The target is a phytoene/squalene synthase family protein from Hyphomicrobiales: MTHSSEALDPYIRQIRDADGDAERAAVLLTAPVFTLMRWRDVFTQHCRRAVFDEGVIYLDTLAHTLGQVRHRGNLAGTMGMASATTTLLGIIDRAGA

The starting binder is a nanobody, numbered sequentially along its chain: QLQLVESGGGLVQAGGSLRLSCTASGSTDLMGWFRQGPGKEREFVAYITLSDGTIYYADSVKGRFTISRDNAKNTLYLQMNSLKSEDTAVYYCAAIGWENNRLINVWGKGTRVTVSS

Here is the predicted structure of the unmutated complex.
């Protein structure tokens, strides 16, 4: 019988329990890419519930970028990973005292 | 108190190379380099995560700069090759981490890089 805490990924717990968008951004920037993609819908739900649109954009951009590696020449014309990352870093920086 | 100390800045000719170092006084979850050129806003250069070693570069430095980290020494490096005058800037090391479940966002004082033609 598995404890509920063992069933929940630590990064999912951290974004669920985050106190603001700076903490949510930090989770998205520091979590392993595999974790973010495996649980993409869960991370996206937490961002949507918090009205953290920048987090949803980051996750969508990450997923799109990884898909583009398989589709050479298919350019979507969306925000790139550097821009999405800079946006989250800016959120953390502005929240810091 | 997490502190970051940069070193390695200096004057270098265009086309030359320079290596920056940043030593952290404690554990971090993400470290990166930012820069601010004369009359410009601070911009992202590169970062690396501790969790899985994910690396991202700004488009302007991709292929010329290489970020790396020595985890045993808590030291972040930026190898800068094929330097251009537009790379002239103060380069800042930055880190993100958690201490006692509190978000830590720390910046170094910066190290100046001047690329002459």
């Amino acid at each position: 019988m598995t404890h509920s805490s063992e069933a929940l990924d630590p990064y999912i717990r951290q974004i669920r329990d985050a106190d603001g968008d700076a903490e949510r951004a930090a989770v998205l920037l520091t979590a392993p890419v595999f974790t973010l993609m495996r649980w993409r819908d869960v991370f996206t739900q937490h961002c949507r519930r918090a009205v953290f649109d920048e987090g949803v954009i980051y996750l969508d951009t990450l997923a799109h970028t990884l898909g583009q590696v398989r589709h050479r020449g298919n350019l979507a014309g969306t925000m790139g990973m550097a821009s999405a990352t800079t946006t989250l870093l800016g959120i953390i920086d502005r929240a810091g005292a | 108190q997490l502190q970051l100390v940069e070193s390695g800045g200096g004057l270098v000719q265009a086309g030359g190379s320079l290596r920056l170092s940043c030593t952290a006084s404690g554990s971090t979850d993400l470290m990166g380099w930012f820069r601010q050129g004369p009359g410009k806003e601070r911009e992202f250069v590169a970062y690396i995560t501790l969790s899985d070693g994910t690396i991202y570069y700004a488009d302007s430095v991709k292929g010329r700069f290489t970020i790396s980290r020595d985890n045993a020494k808590n030291t972040l490096y930026l190898q800068m090759n094929s330097l251009k005058s537009e790379d002239t800037a103060v380069y800042y090391c930055a880190a993100i981490g958690w201490e006692n479940n509190r978000l830590i966002n720390v910046w170094g004082k910066g190290t100046r890089v001047t690329v002459s033609s």

The site is mostly helical. One target stretch presents A22, E23, A26, V27, L29 and T30 before turning through P32 to V33, with Q14 and D17 nearby. Another presents M81, T85, L89, I92 and D93. Much of this surface is nonpolar, with acidic side chains at D17, E23 and D93.

All structures and outcomes here are computed rather than measured, with each edit judged from a prediction of the complex.

## Variant 1: Y47H

Binder Y47, which rests against target T85, becomes histidine. Computed binding goes down sharply, and the nanobody can no longer be placed reliably. A smaller, more polar ring probably covers this patch less well.

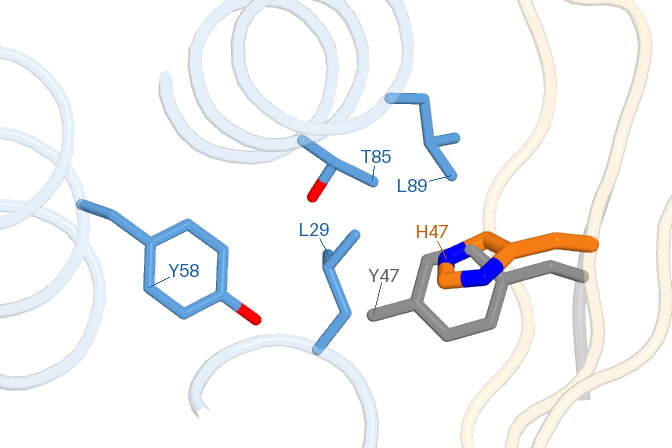
Y47H near target L29, Y58, T85 and L89, with the old side chain gray, the new one orange and target residues blue. Throughout, dashed lines are the polar contacts of just the one model drawn; the description keeps to bonds found in a majority of the models.

## Variant 2: L103M

Binder L103 lies against target A22, E23 and A26. With methionine there, predicted affinity is higher, and the edit is carried forward. M103 keeps those contacts, reaches target I92 and makes a backbone hydrogen bond to E23. Its longer, unbranched chain seems suited to bridging the two helices.

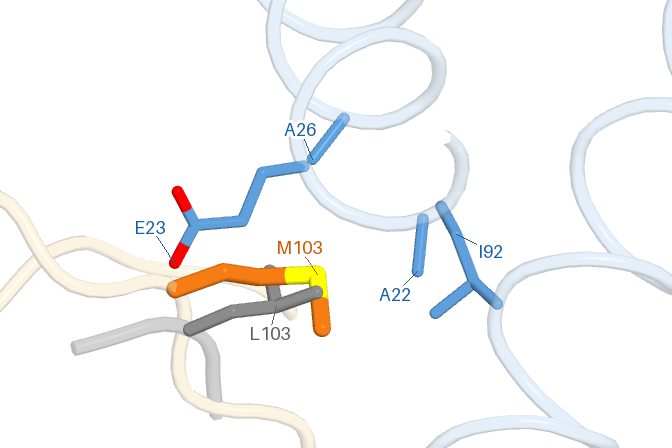
L103M with target A22, E23, A26 and I92.

## Variant 3: W98R

Arginine replaces binder W98, whose ring covers target Q14, E23, A26 and V27. The variant scores far below the best design so far. R98 only grazes Q14, and contacts shift elsewhere, with binder R42 losing its salt bridge to target D93. A slender, charged chain is probably a poor substitute for a broad ring over alanine and valine.

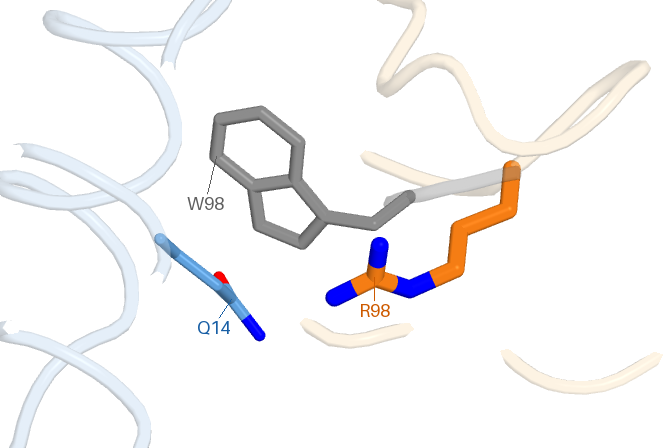
W98R near target Q14, with the old binder laid onto the new pose.

## Variant 4: S51G, D52I, Y56M

Binder S51 and D52 both touch target P32 and hydrogen-bond to the backbone of T30 and V33, respectively, while binder Y56 meets target M81. Predicted binding is greatly reduced, with no dependable pose. Glycine and isoleucine cannot make those side-chain hydrogen bonds, though losing the tyrosine ring may matter too.

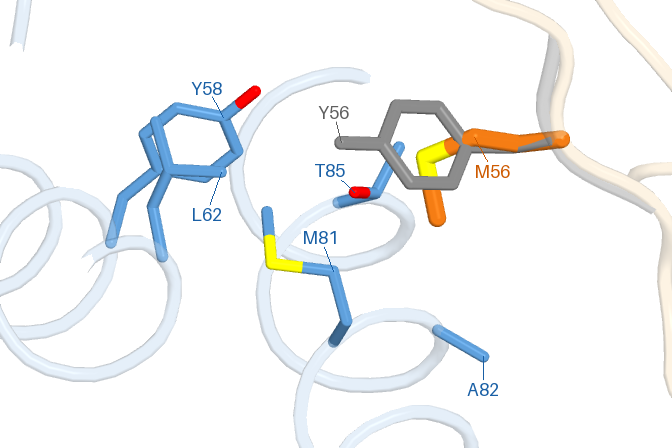
Y56M laid onto the earlier design's pose, near target Y58, L62, M81, A82 and T85.

## Variant 5: T54S, R102K, M103L, N105L

Binder T54 and R102 brush target V33 and E23, respectively; M103 bridges the helices, and N105 touches target I92. Together the edits are expected to hurt badly. L103 loses its packing and hydrogen bond with E23, K102 has no lasting contact, and L105 sits against I92 and D93. A looser hold on E23 is one plausible cause.

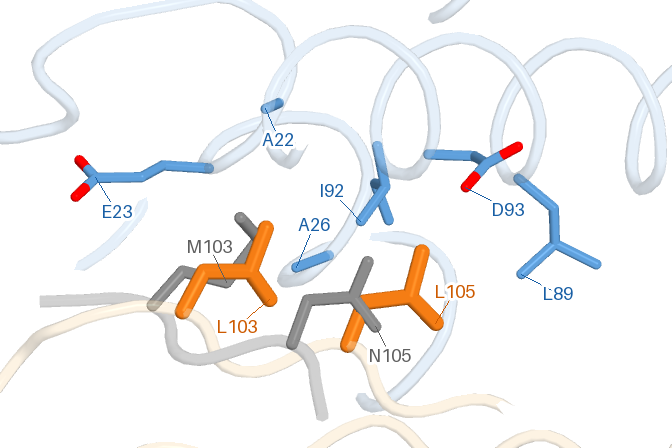
M103L and N105L with target A22, E23, A26, L89, I92 and D93.

## Variant 6: T49V, T54S, E99R

Binder T49 skims target L29 and T30, T54 skims target V33, and E99 has no regular partner. Computed binding goes up, and all three edits are kept. V49 now presses against T30, to which binder W98 gains a hydrogen bond, while S54 and R99 remain peripheral. Swapping a hydroxyl for a methyl at position 49 may improve the fit, but its share cannot be separated out.

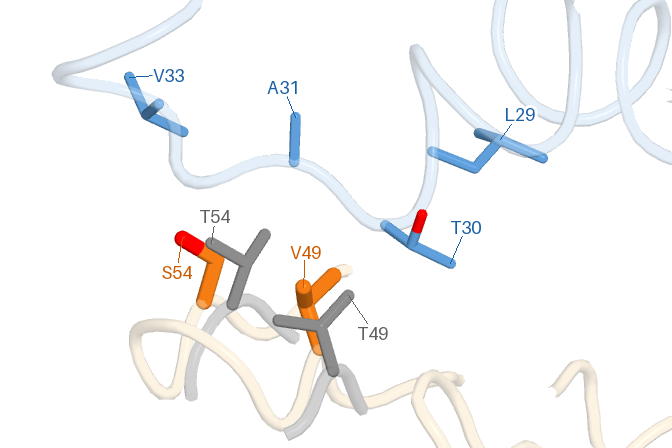
T49V and T54S with target L29, T30, A31 and V33.

## Variant 7: D29P, R102K, N105F

Binder D29 touches target T30, and binder N105 touches target I92. In the best design so far, R102 forms a salt bridge with target E23 and a hydrogen bond to the D17 backbone. Predicted affinity is much lower. P29 keeps its contact and F105 spreads over target L89, I92 and D93, but K102 only grazes D19 and E23, and binder W98 loses much of its packing. The added ring apparently cannot offset those losses.

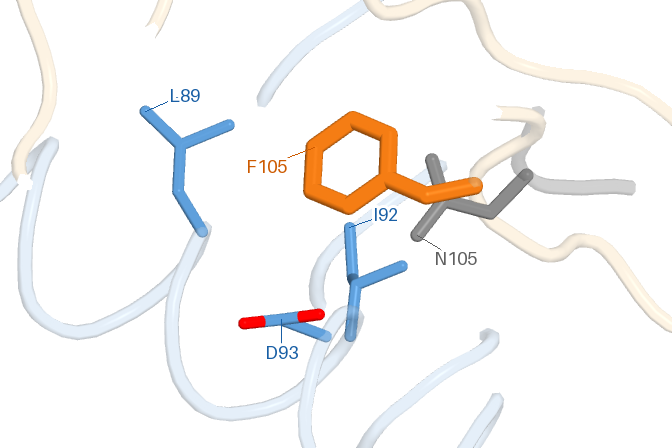
N105F with target L89, I92 and D93.

## Variant 8: M103V

Valine replaces binder M103, which spans target A22, E23, A26 and I92. Computed binding falls steeply. V103 still meets E23 and A26 but loses A22, I92 and the backbone hydrogen bond. It is probably too short for the gap, and new contacts between binder W107 and target D93 do not compensate.

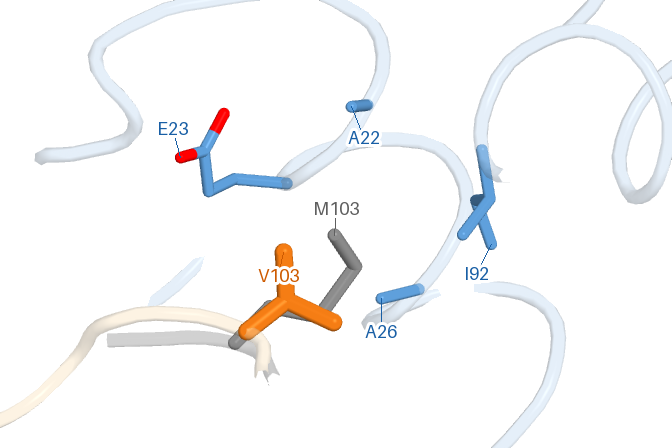
M103V with target A22, E23, A26 and I92.

## Variant 9: D29Q, S54L, Y56V, M103F

Binder D29 meets target T30, S54 brushes V33, Y56 rests on M81, and M103 joins the helices. This combination scores far below the best design so far. Q29 keeps T30 and L54 settles against V33, but V56 hardly reaches M81. F103 trades A22 and I92 for Q14, and binder R102 loses its salt bridge. The rigid ring may fit poorly here, although the other edits could contribute.

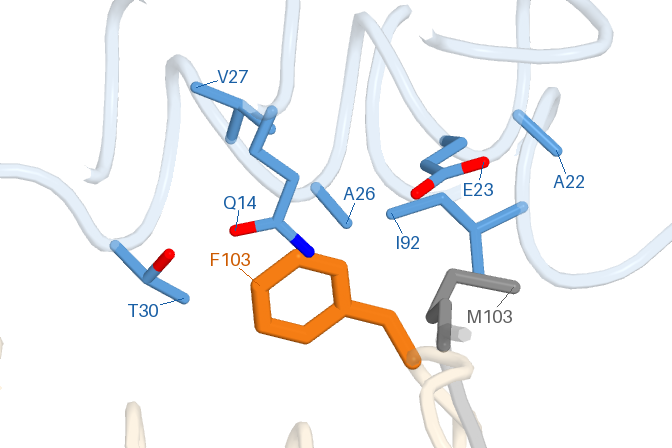
M103F with target Q14, A22, E23, A26, V27, T30 and I92.

## Variant 10: L30I, V49K, D52Y, W98L

Binder L30 touches target L29, V49 touches target T30, D52 holds the turn at P32 and V33, and W98 covers the patch around A26. Predicted binding is severely reduced, and no convincing arrangement emerges. Putting a charge in a packed position and shrinking the tryptophan are both plausible causes.

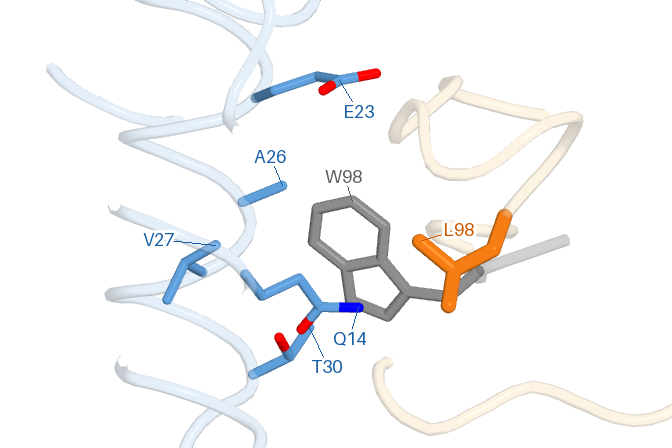
W98L laid onto the earlier design's pose, near target Q14, E23, A26, V27 and T30.

## Variant 11: G97A, N100G, N101G, N105R

Binder G97 and N100 make no consistent contact, N101 grazes target E23, and N105 leans on target I92. Predicted binding is improved, making this the best design so far. R105 retains I92 and adds a salt bridge to target D93, while the other edited positions gain no contacts. Arginine's long stem and charged tip likely suit these neighbours, though the accompanying edits may also help shape the loop.

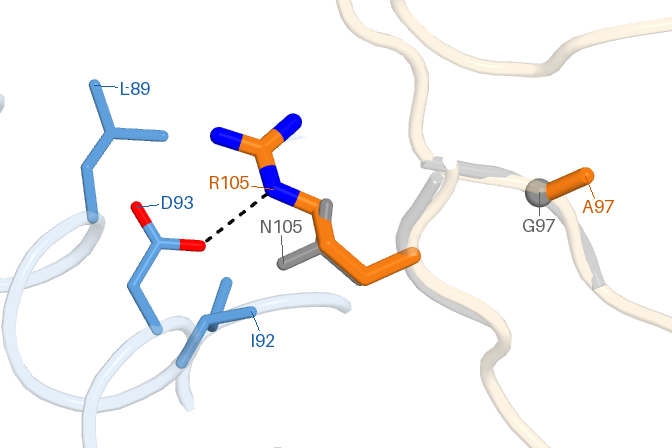
N105R and G97A with target L89, I92 and D93.

## Variant 12: D29L, L30F, R102N, R105V

Binder D29 and L30 touch target T30 and L29, respectively, while R102 and R105 pair with target E23 and D93. Computed binding goes down by a wide margin. The new leucine keeps T30, the phenylalanine shifts to target L89, and both salt bridges vanish, along with much of binder W98's packing. Losing the charge pairs probably explains part of the drop.

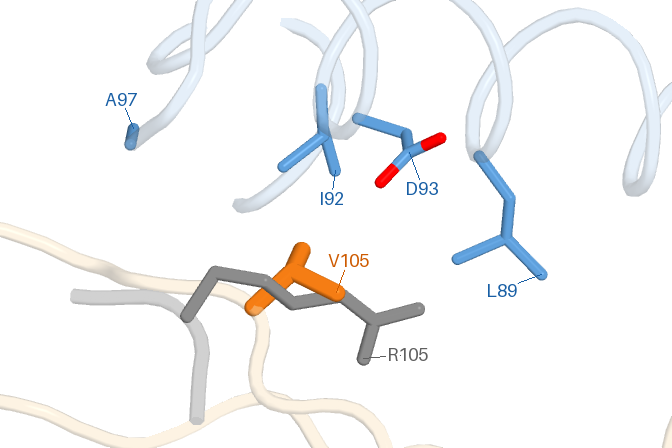
R105V with target L89, I92, D93 and A97.

## Variant 13: M103L

Binder M103, still against target A22, E23, A26 and I92, reverts to leucine. Predicted affinity is lower. Of those partners L103 keeps only A26, even as binder R105 and W107 gain contacts near the target's C-terminus. This supports the idea that methionine's reach and flexibility matter beyond its hydrophobicity.

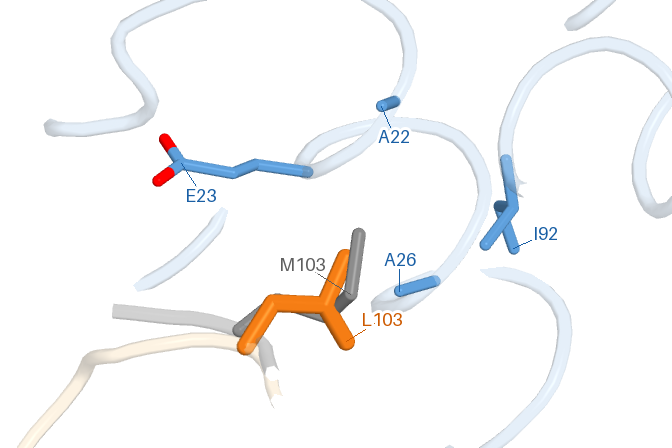
M103L with target A22, E23, A26 and I92.

## Variant 14: W98A

Binder W98 covers target Q14, E23, A26 and V27 and hydrogen-bonds to T30. Trimming it to alanine is expected to hurt greatly. A98 has no persistent contact, and binder M103 slips off target A22 and I92, suggesting that the ring also helps position the methionine.

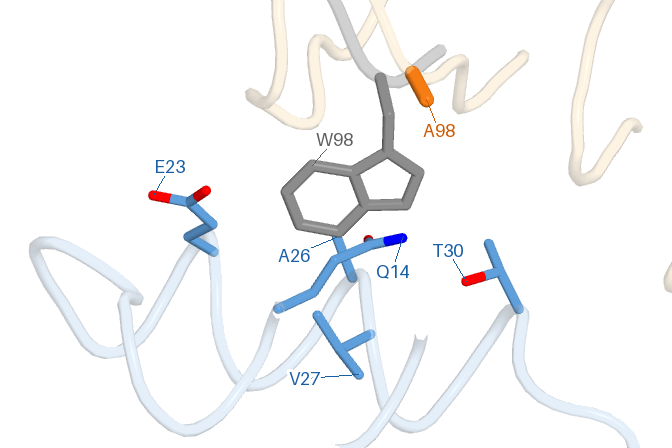
W98A with target Q14, E23, A26, V27 and T30.

## Variant 15: L30V, M103G, R105N

Binder L30 rests on target L29, M103 bridges the helices, and R105 engages target I92 and D93. Predicted affinity is far lower, and the nanobody's placement becomes uncertain. Removing the methionine side chain and the positive charge together probably leaves the loop poorly anchored.

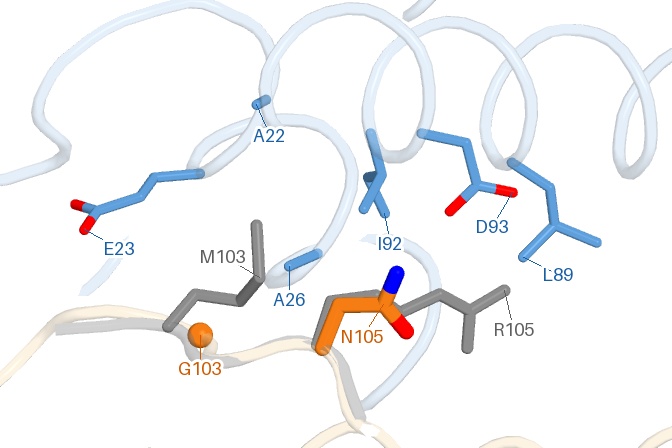
M103G and R105N laid onto the earlier design's pose, near target A22, E23, A26, L89, I92 and D93.

## Variant 16: D52I, W98Y, R105E

Binder D52 hydrogen-bonds to the target's V33 backbone, W98 lies over A26 and its neighbours, and R105 pairs with D93. Computed binding drops heavily, leaving no trustworthy pose to inspect. Glutamate may be repelled by D93, while isoleucine gives up a hydrogen bond and tyrosine offers a smaller ring.

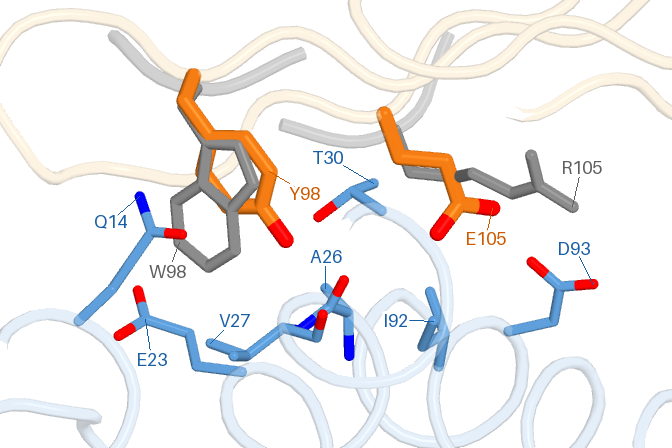
W98Y and R105E laid onto the earlier design's pose, near target Q14, E23, A26, V27, T30, I92 and D93.

## What the target wants

The best design overall is variant 11, which carries T49V, T54S, G97A, E99R, N100G, N101G, L103M and N105R. Its interface is confidently modelled, and its predicted binding is far above that of the start.

Its sequence is: QLQLVESGGGLVQAGGSLRLSCTASGSTDLMGWFRQGPGKEREFVAYIVLSDGSIYYADSVKGRFTISRDNAKNTLYLQMNSLKSEDTAVYYCAAIAWRGGRMIRVWGKGTRVTVSS

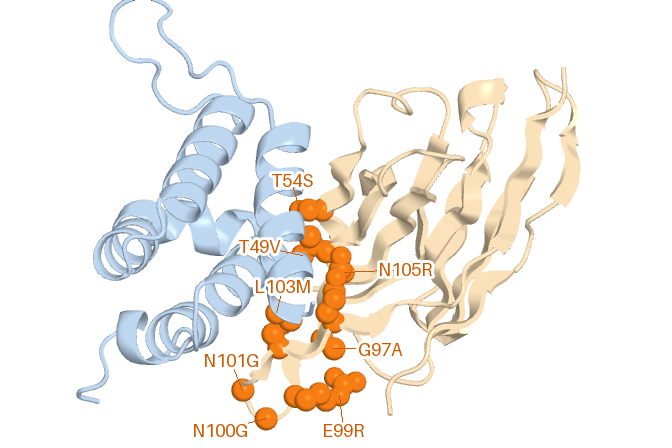
The final complex, with the target pale blue, the binder pale orange and side chains that differ from the start as orange spheres.

The predictions favor a binder loop that engages both target helices. Single edits make the clearest case for a broad tryptophan at 98, over target A26 and V27, and a flexible methionine at 103, reaching from target A22 to I92. Arginines at 102 and 105 complement target E23 and D93, although that evidence comes from combined edits.

Outside this loop, binder F34, F44 and Y47 supply aromatic cover around target T85 and L89, and Y56 meets M81. Binder L30 and V49 give nonpolar packing against target L29 and T30, while the small polar S51 and D52 bond to the backbone around P32. The predictions argue against histidine at 47, alanine or arginine at 98, and branched side chains at 103. More tentatively, they disfavor giving up the salt bridges or backbone hydrogen bonds, even for extra hydrophobic contact.